The target was a polyhydroxyalkanoic acid system protein from Betaproteobacteria.

Target sequence: MSVITFQRKHGKSESDARAAAENMALQLKKEFDLEYVWDGEVMQFKRPGVSGELTLDKQNVILTIRLGLFLSALRPRIEREVHRFLDENFQA

Starting nanobody (VHH), numbered sequentially along the chain: QLQLVESGGGLVQAGGSMRLSCAASGSIAGDLMGWHRQAPGKQRELVAAIFFSFILYDDSVKGRFTISRDNTKNTVYLQMNSLKVEDTAVYYCARIDDNTDRVLYWGQGTQVTVSS

Co-folded model of the target and the binder:
């Protein structure tokens, strides 16, 4: 099992950062069947074998991902995909 | 209950090609699916696995075998090229728990025999 943390400065207002997080969550649902729910400023997303949280503060988006055994073996490719999603939605 | 049925096995000469199919009784979209094989006197080993766009191969088959799937037909494929005598085994389709790597469902198996 692997746990990976990513952080970006987002340069957005609170409402714009939340909209960007929502767009990213919809992309993840479409491509990987990840469900999500908000709990305050934290978005939780999951499916079997993958879970995580996205946290918004005034300056940063912080993403933590927990991978099951299969995807942990493919960590470098998973990291590239996560960077792509963050760049597309939270480019500062 | 998911049921998996393999087909396409048989006898083939070394250097030849063969395509295995695994028909699932229900949707396999979003599932980790794999092919395992068991040679005589050996343990069953993973050959290839597919999960969304992510694919993993055992080193012994890289460049020769290709796993794919067609979610509209609920079918997983294994294209085997440049076959070797050591590829002789019973090949099993499997649905694998991607969190734990445990196999949740096995197919019945199909024999592949590679002769020189």
């Amino acid at each position: 099992m692997s746990v990976i943390t990513f952080q970006r400065k987002h340069g957005k207002s609170e409402s714009d950062a939340r909209a960007a997080a929502e767009n990213m969550a919809l992309q993840l649902k479409k491509e990987f069947d990840l469900e999500y729910v908000w709990d305050g400023e934290v978005m939780q997303f999951k499916r079997p074998g993958v879970s995580g949280e996205l946290t918004l503060d005034k300056q940063n988006v912080i993403l933590t991902i927990r991978l099951g055994l299969f995807l942990s073996a493919l960590r470098p490719r998973i990291e590239r995909e996560v960077h792509r999603f963050l760049d597309e939605n939270f480019q500062a | 209950q998911l049921q998996l049925v393999e087909s396409g096995g048989g006898l083939v000469q070394a250097g030849g090609s063969m395509r295995l199919s695994c028909a699932a009784s229900g949707s396999i979209a979003g599932d980790l699916m794999g092919w395992h094989r068991q040679a005589p006197g050996k343990q069953r080993e993973l050959v290839a696995a597919i999960f969304f766009s992510f694919i993993l191969y055992d080193d012994s088959v890289k460049g020769r075998f290709t796993i794919s799937r067609d979610n509209t037909k609920n079918t997983v494929y294994l294209q085997m090229n440049s076959l070797k005598v050591e590829d002789t085994a019973v090949y099993y389709c499997a649905r694998i728990d991607d969190n734990t790597d445990r196999v949740l469902y096995w197919g019945q198996g199909t024999q592949v025999t590679v002769s020189s």

All structures and changes in binding described here were computed, and none was tested by experiment.

The first design carried G30D in CDR1, and its modelled interaction was weaker than that of the starting nanobody. The glycine backbone had formed a hydrogen bond with target R47. The aspartate could not be placed reliably, so the contacts offered no explanation, and the starting design remained the running best.

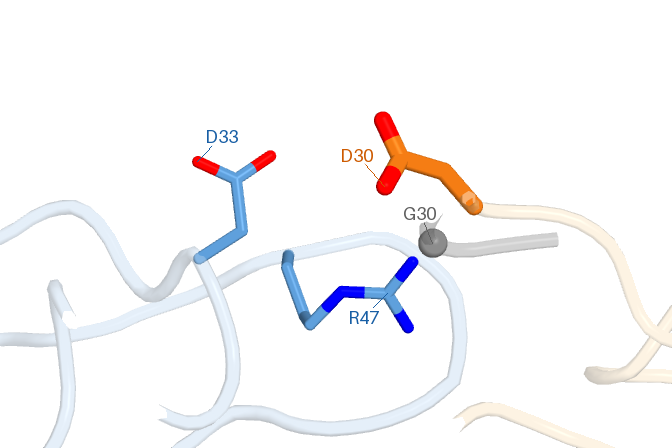
G30D near target D33 and R47, with the old side chain in gray, the new one in orange and target residues in blue. Dashes in these pictures mark polar contacts in a single prediction; the discussion ignores those that don't recur across predictions.

Combining S53R in CDR2 with N99D in CDR3 made the modelled interaction much stronger. S53 had offered only a backbone hydrogen bond to target R77, whereas arginine formed salt bridges with target E31 and E81 and packed against F32, despite the nearby positive charges of R77 and R84. D99 kept the backbone hydrogen bond to target L69 and added a bond to the backbone of G49. Binder D98 also exchanged its backbone bond to target F70 for a salt bridge with R47 and contact with P48. The new polar contacts plausibly explained the gain, although this comparison could not divide the credit. Both substitutions were carried forward.

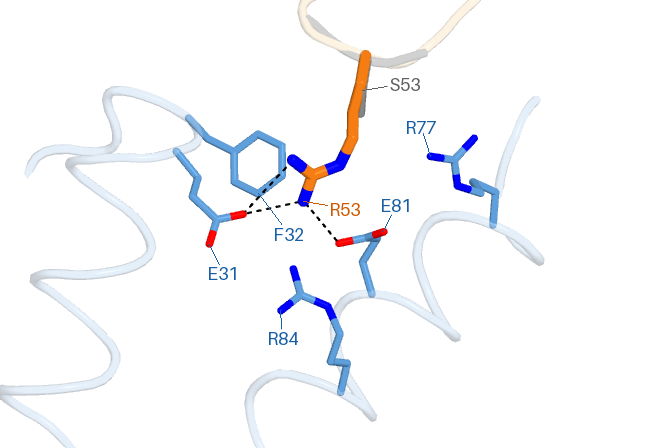
S53R among target E31, F32, R77, E81 and R84.

With G30D and the CDR2 substitution F52M, the modelled interaction became much weaker than in the running best. G30 had bonded to target R47, and F52 had lain against target F32 and R47. Neither replacement had a dependable position in the model. Losing the aromatic ring may have added to the penalty already seen for aspartate, but F52M was not examined alone.

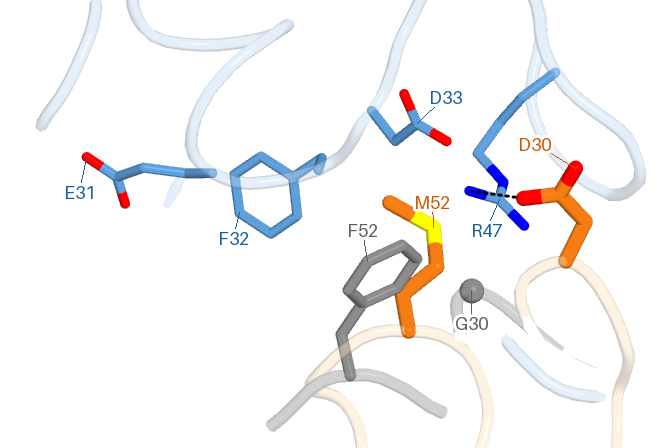
F52M and G30D beside target E31, F32, D33 and R47.

R53Q greatly weakened the modelled interaction. Glutamine still touched target F32 but, being neutral, could not reproduce the salt bridges to E31 and E81. Binder D99 also lost its backbone bond to target L69. This single substitution suggested that arginine was valuable for pairing with the two helical glutamates, beyond any packing it supplied.

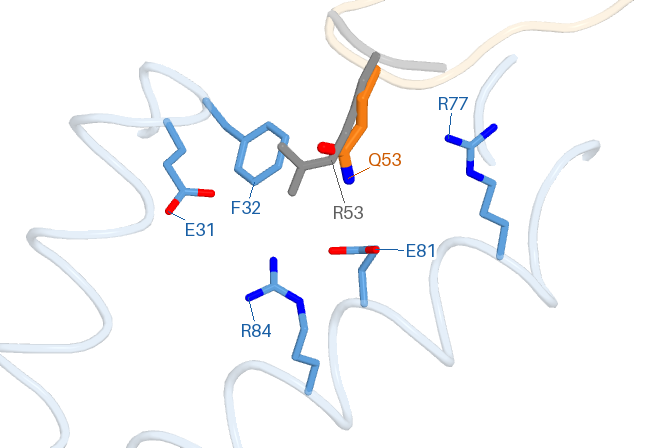
R53Q with target E31, F32, R77, E81 and R84.

The next design introduced F51L in CDR2 and gave a much stronger modelled interaction. Phenylalanine had contacted target R47, F70 and L71, while leucine touched only the hydrophobic pair, F70 and L71. No new contact accounted for the gain, though the smaller side chain may have fitted this patch without crowding R47. This design became the running best.

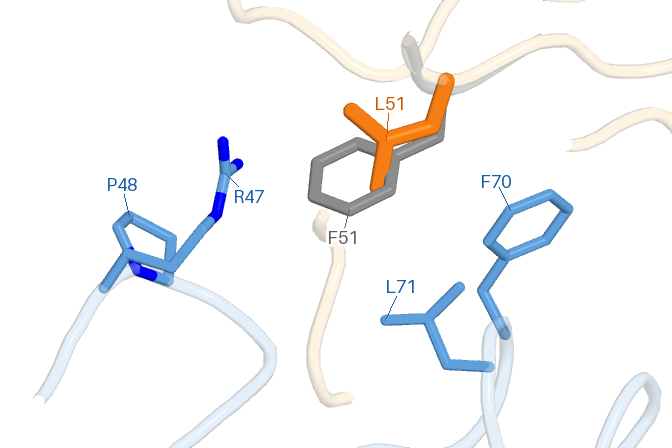
F51L next to target R47, P48, F70 and L71.

At the same position, L51Y left the modelled interaction far weaker. Tyrosine retained the packing against target F70 and L71 and added hydrogen bonds to R47 and the backbone of P48. However, the salt bridge between binder D98 and target R47 disappeared. As with phenylalanine, an aromatic ring seemed too bulky for this site, and the extra hydrogen bonds did not compensate.

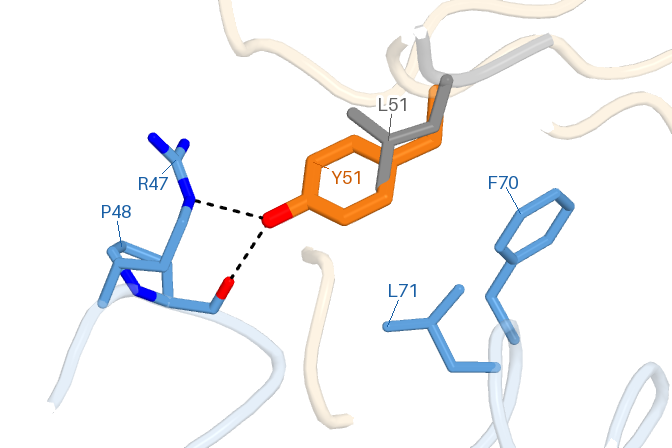
L51Y next to target R47, P48, F70 and L71.

A much weaker modelled interaction also followed L51Q. Glutamine kept the contact with target F70 but lost that with L71, while binder F54 gained a contact with target F70. A polar amide was probably a poor match for this hydrophobic surface. Taken together, the variants at position 51 pointed to a nonpolar side chain of moderate size.

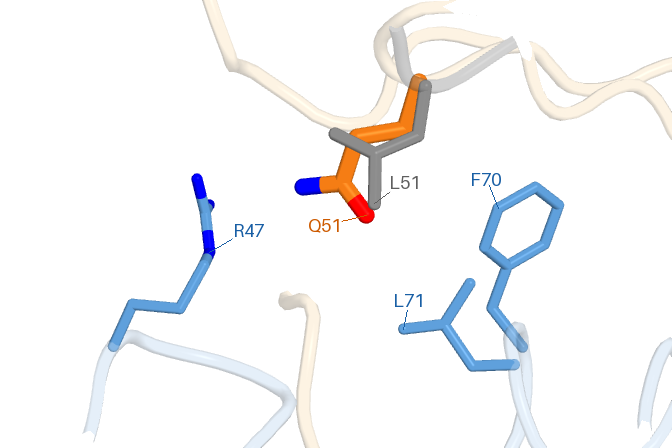
L51Q with target R47, F70 and L71.

When A49L was introduced in CDR2, the modelled interaction weakened. Both alanine and leucine rested against target F70, but the contacts around that ring changed. Binder F54 gained contact with it, binder L56 lost contact, and binder D101 no longer bonded to its backbone. The larger side chain appeared to disturb the way the nanobody enclosed F70.

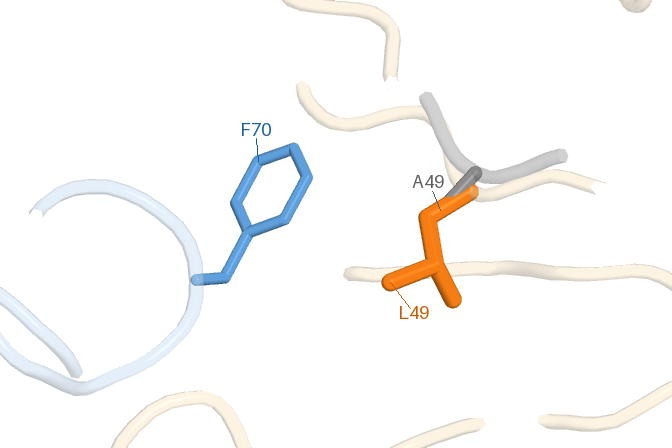
A49L beside target F70.

The R53P design showed a far weaker modelled interaction than the running best. Proline preserved the contact with target F32 but neither salt bridge. Neighbouring contacts were rearranged as well: binder F52 lost its packing against target F32 and R47, and replaced binder G30 as the backbone partner of R47. New contacts with target P48 and L74 did not offset this. Besides removing the charge, proline may have distorted CDR2.

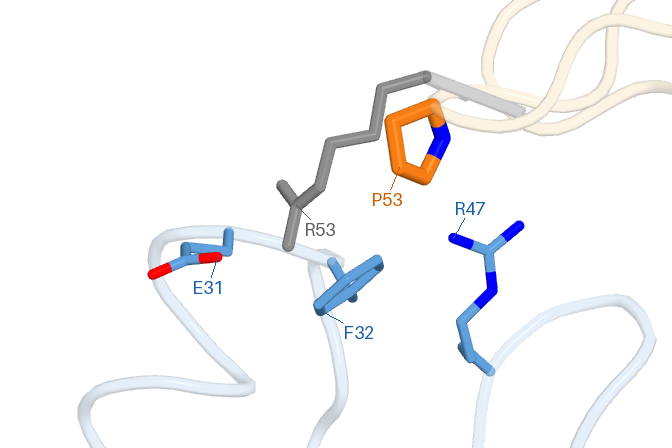
R53P near target E31, F32 and R47, with the old binder superimposed on the new pose.

Together, G30K and R53T left the modelled interaction essentially unchanged. Threonine gave up the arginine's salt bridges and its contact with target F32, forming side-chain and backbone hydrogen bonds to target R77 instead. The binder's new lysine kept the backbone bond to target R47 and added packing and a salt bridge with D33. A gain at one site may have balanced a loss at the other, but neither was isolated. The pair was not carried forward.

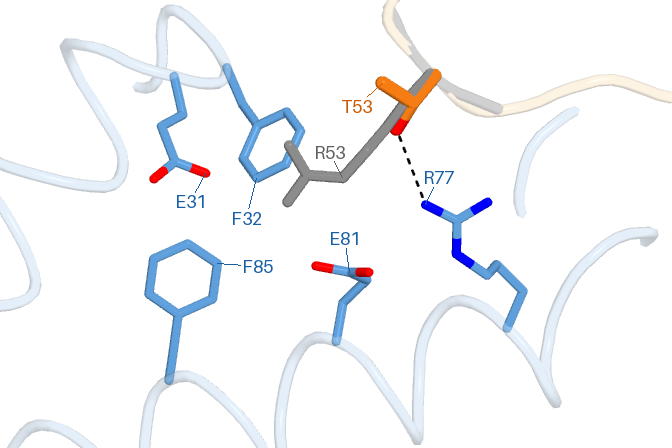
R53T among target E31, F32, R77, E81 and F85.

In CDR3, D99L made the modelled interaction much weaker. Leucine maintained the backbone bond to target L69 and touched M1, but it could not make the aspartate's hydrogen bond to the backbone of target G49. Although binder D98 gained backbone bonds to target L69 and F70, the result suggested that a polar link to the G49 loop mattered more than added hydrophobic contact.

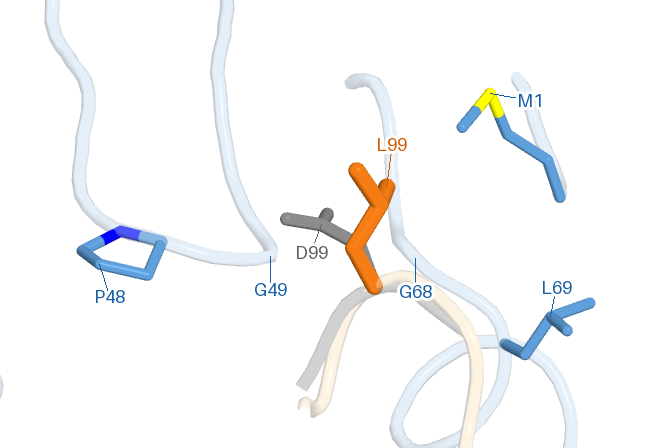
D99L with target M1, P48, G49, G68 and L69.

Pairing R53D with D99A weakened the modelled interaction greatly. D53 formed a salt bridge and a backbone hydrogen bond with target R77, in place of the arginine's contacts with E31, E81 and F32. A99 retained the backbone bond to target L69 but lost the bond to G49. Either substitution could have been responsible, and complementing the charge of R77 was not enough to rescue the pair.

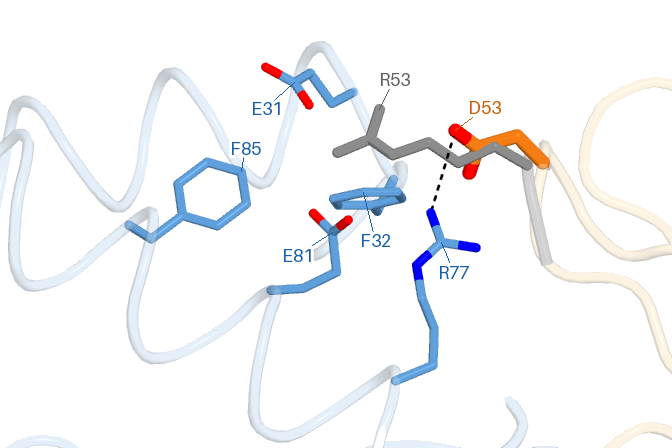
R53D among target E31, F32, R77, E81 and F85.

Two CDR3 substitutions, D98S and T100L, gave a weaker modelled interaction. Serine lost the salt bridge to target R47 and only grazed P48, G49 and the stretch from G68 to F70. T100 had brushed target L69, whereas leucine found no consistent partner. The bonds from binder D99 and D101 to the backbone of target L69 and F70, respectively, also disappeared. The loop thus seemed less well seated, an effect that could not be assigned to either substitution alone.

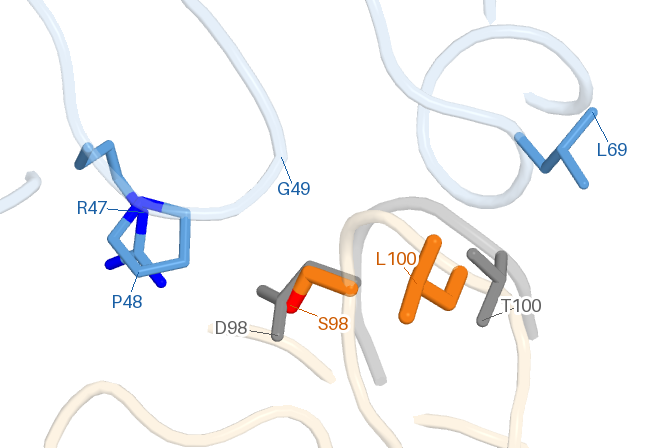
D98S and T100L near target R47, P48, G49 and L69.

With G30W, the modelled interaction was weaker than in the running best. Tryptophan preserved the glycine's backbone bond to target R47 and added packing against target F32 and D33, so the contacts did not explain the decline. One possibility was that the large ring cost CDR1 a conformation that glycine adopted easily.

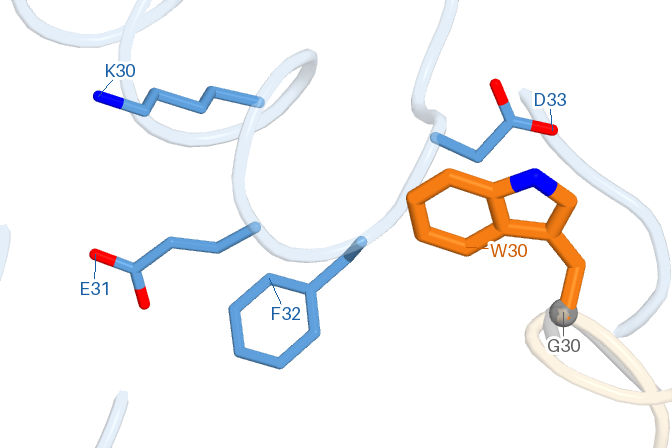
G30W beside target K30, E31, F32 and D33.

D98P strengthened the modelled interaction. Proline gave up the salt bridge to target R47, but extended the packing from P48 to G49 and formed backbone hydrogen bonds with target L69 and F70. Its ring restricts the main chain and may have held CDR3 in a shape suited to this pairing. The substitution was added to the running best.

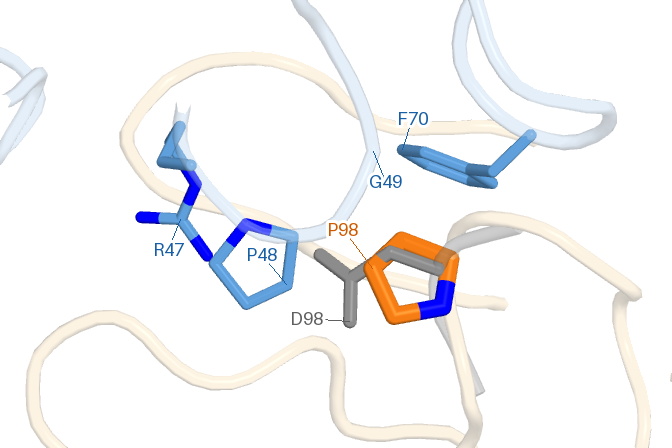
D98P with target R47, P48, G49 and F70.

Two residues further along, T100P made the modelled interaction much weaker. Threonine had made only marginal contact with target L69, and proline made no lasting contact. The larger changes lay nearby: binder P98 lost both backbone bonds, and binder D99 lost its bond to target G49. A new contact between binder L56 and target A73 did not compensate. Here proline probably imposed a backbone geometry that misaligned its neighbours.

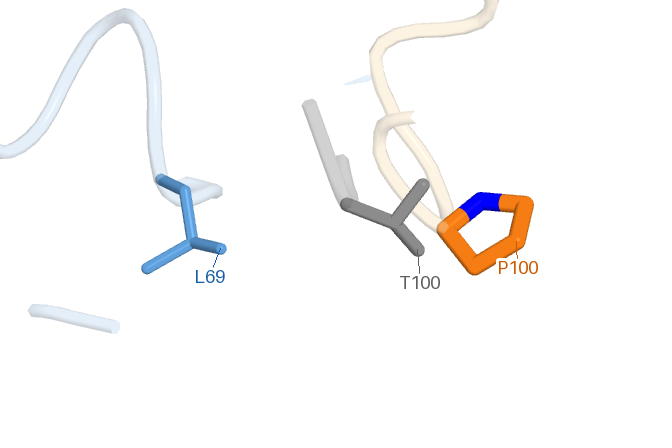
T100P near target L69.

The best design overall combined F51L, S53R, D98P and N99D. Its interface was predicted with confidence, and its modelled interaction was much stronger than that of the starting nanobody.

Final sequence: QLQLVESGGGLVQAGGSMRLSCAASGSIAGDLMGWHRQAPGKQRELVAAILFRFILYDDSVKGRFTISRDNTKNTVYLQMNSLKVEDTAVYYCARIDPDTDRVLYWGQGTQVTVSS

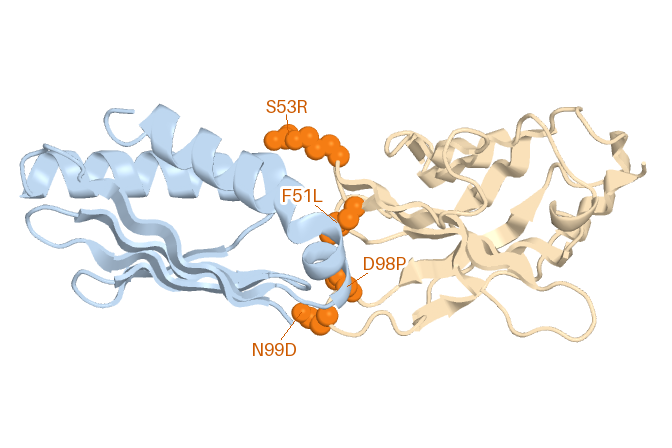
The final complex, with the target in pale blue, the binder in pale orange and the side chains that differ from the start as orange spheres.

For this target, the predictions favoured a binder that surrounded target F70 with nonpolar side chains, supplied by binder L32, A49, L51 and L56. Fit appeared to matter more than bulk, since alanine was preferred to leucine at 49, and leucine to aromatic residues or glutamine at 51. Alongside them, binder F52 and F54 packed against target F32, with F54 extending to L71 and the helix bearing R77, I78 and E81. At position 53, the predictions favoured arginine, whose long, positive side chain bridged target E31 and E81; threonine matched it only in a design that also carried G30K.

In CDR3, the preferred arrangement gripped the target's backbone, with proline at 98 and aspartates at 99 and 101 bonding to target G49, L69 and F70. The predictions argued against aspartate or tryptophan in place of binder G30, leucine at 99, and proline at 53 or 100. More generally, they favoured keeping this network intact, because a substitution that added contacts of its own could still remove those of its neighbours.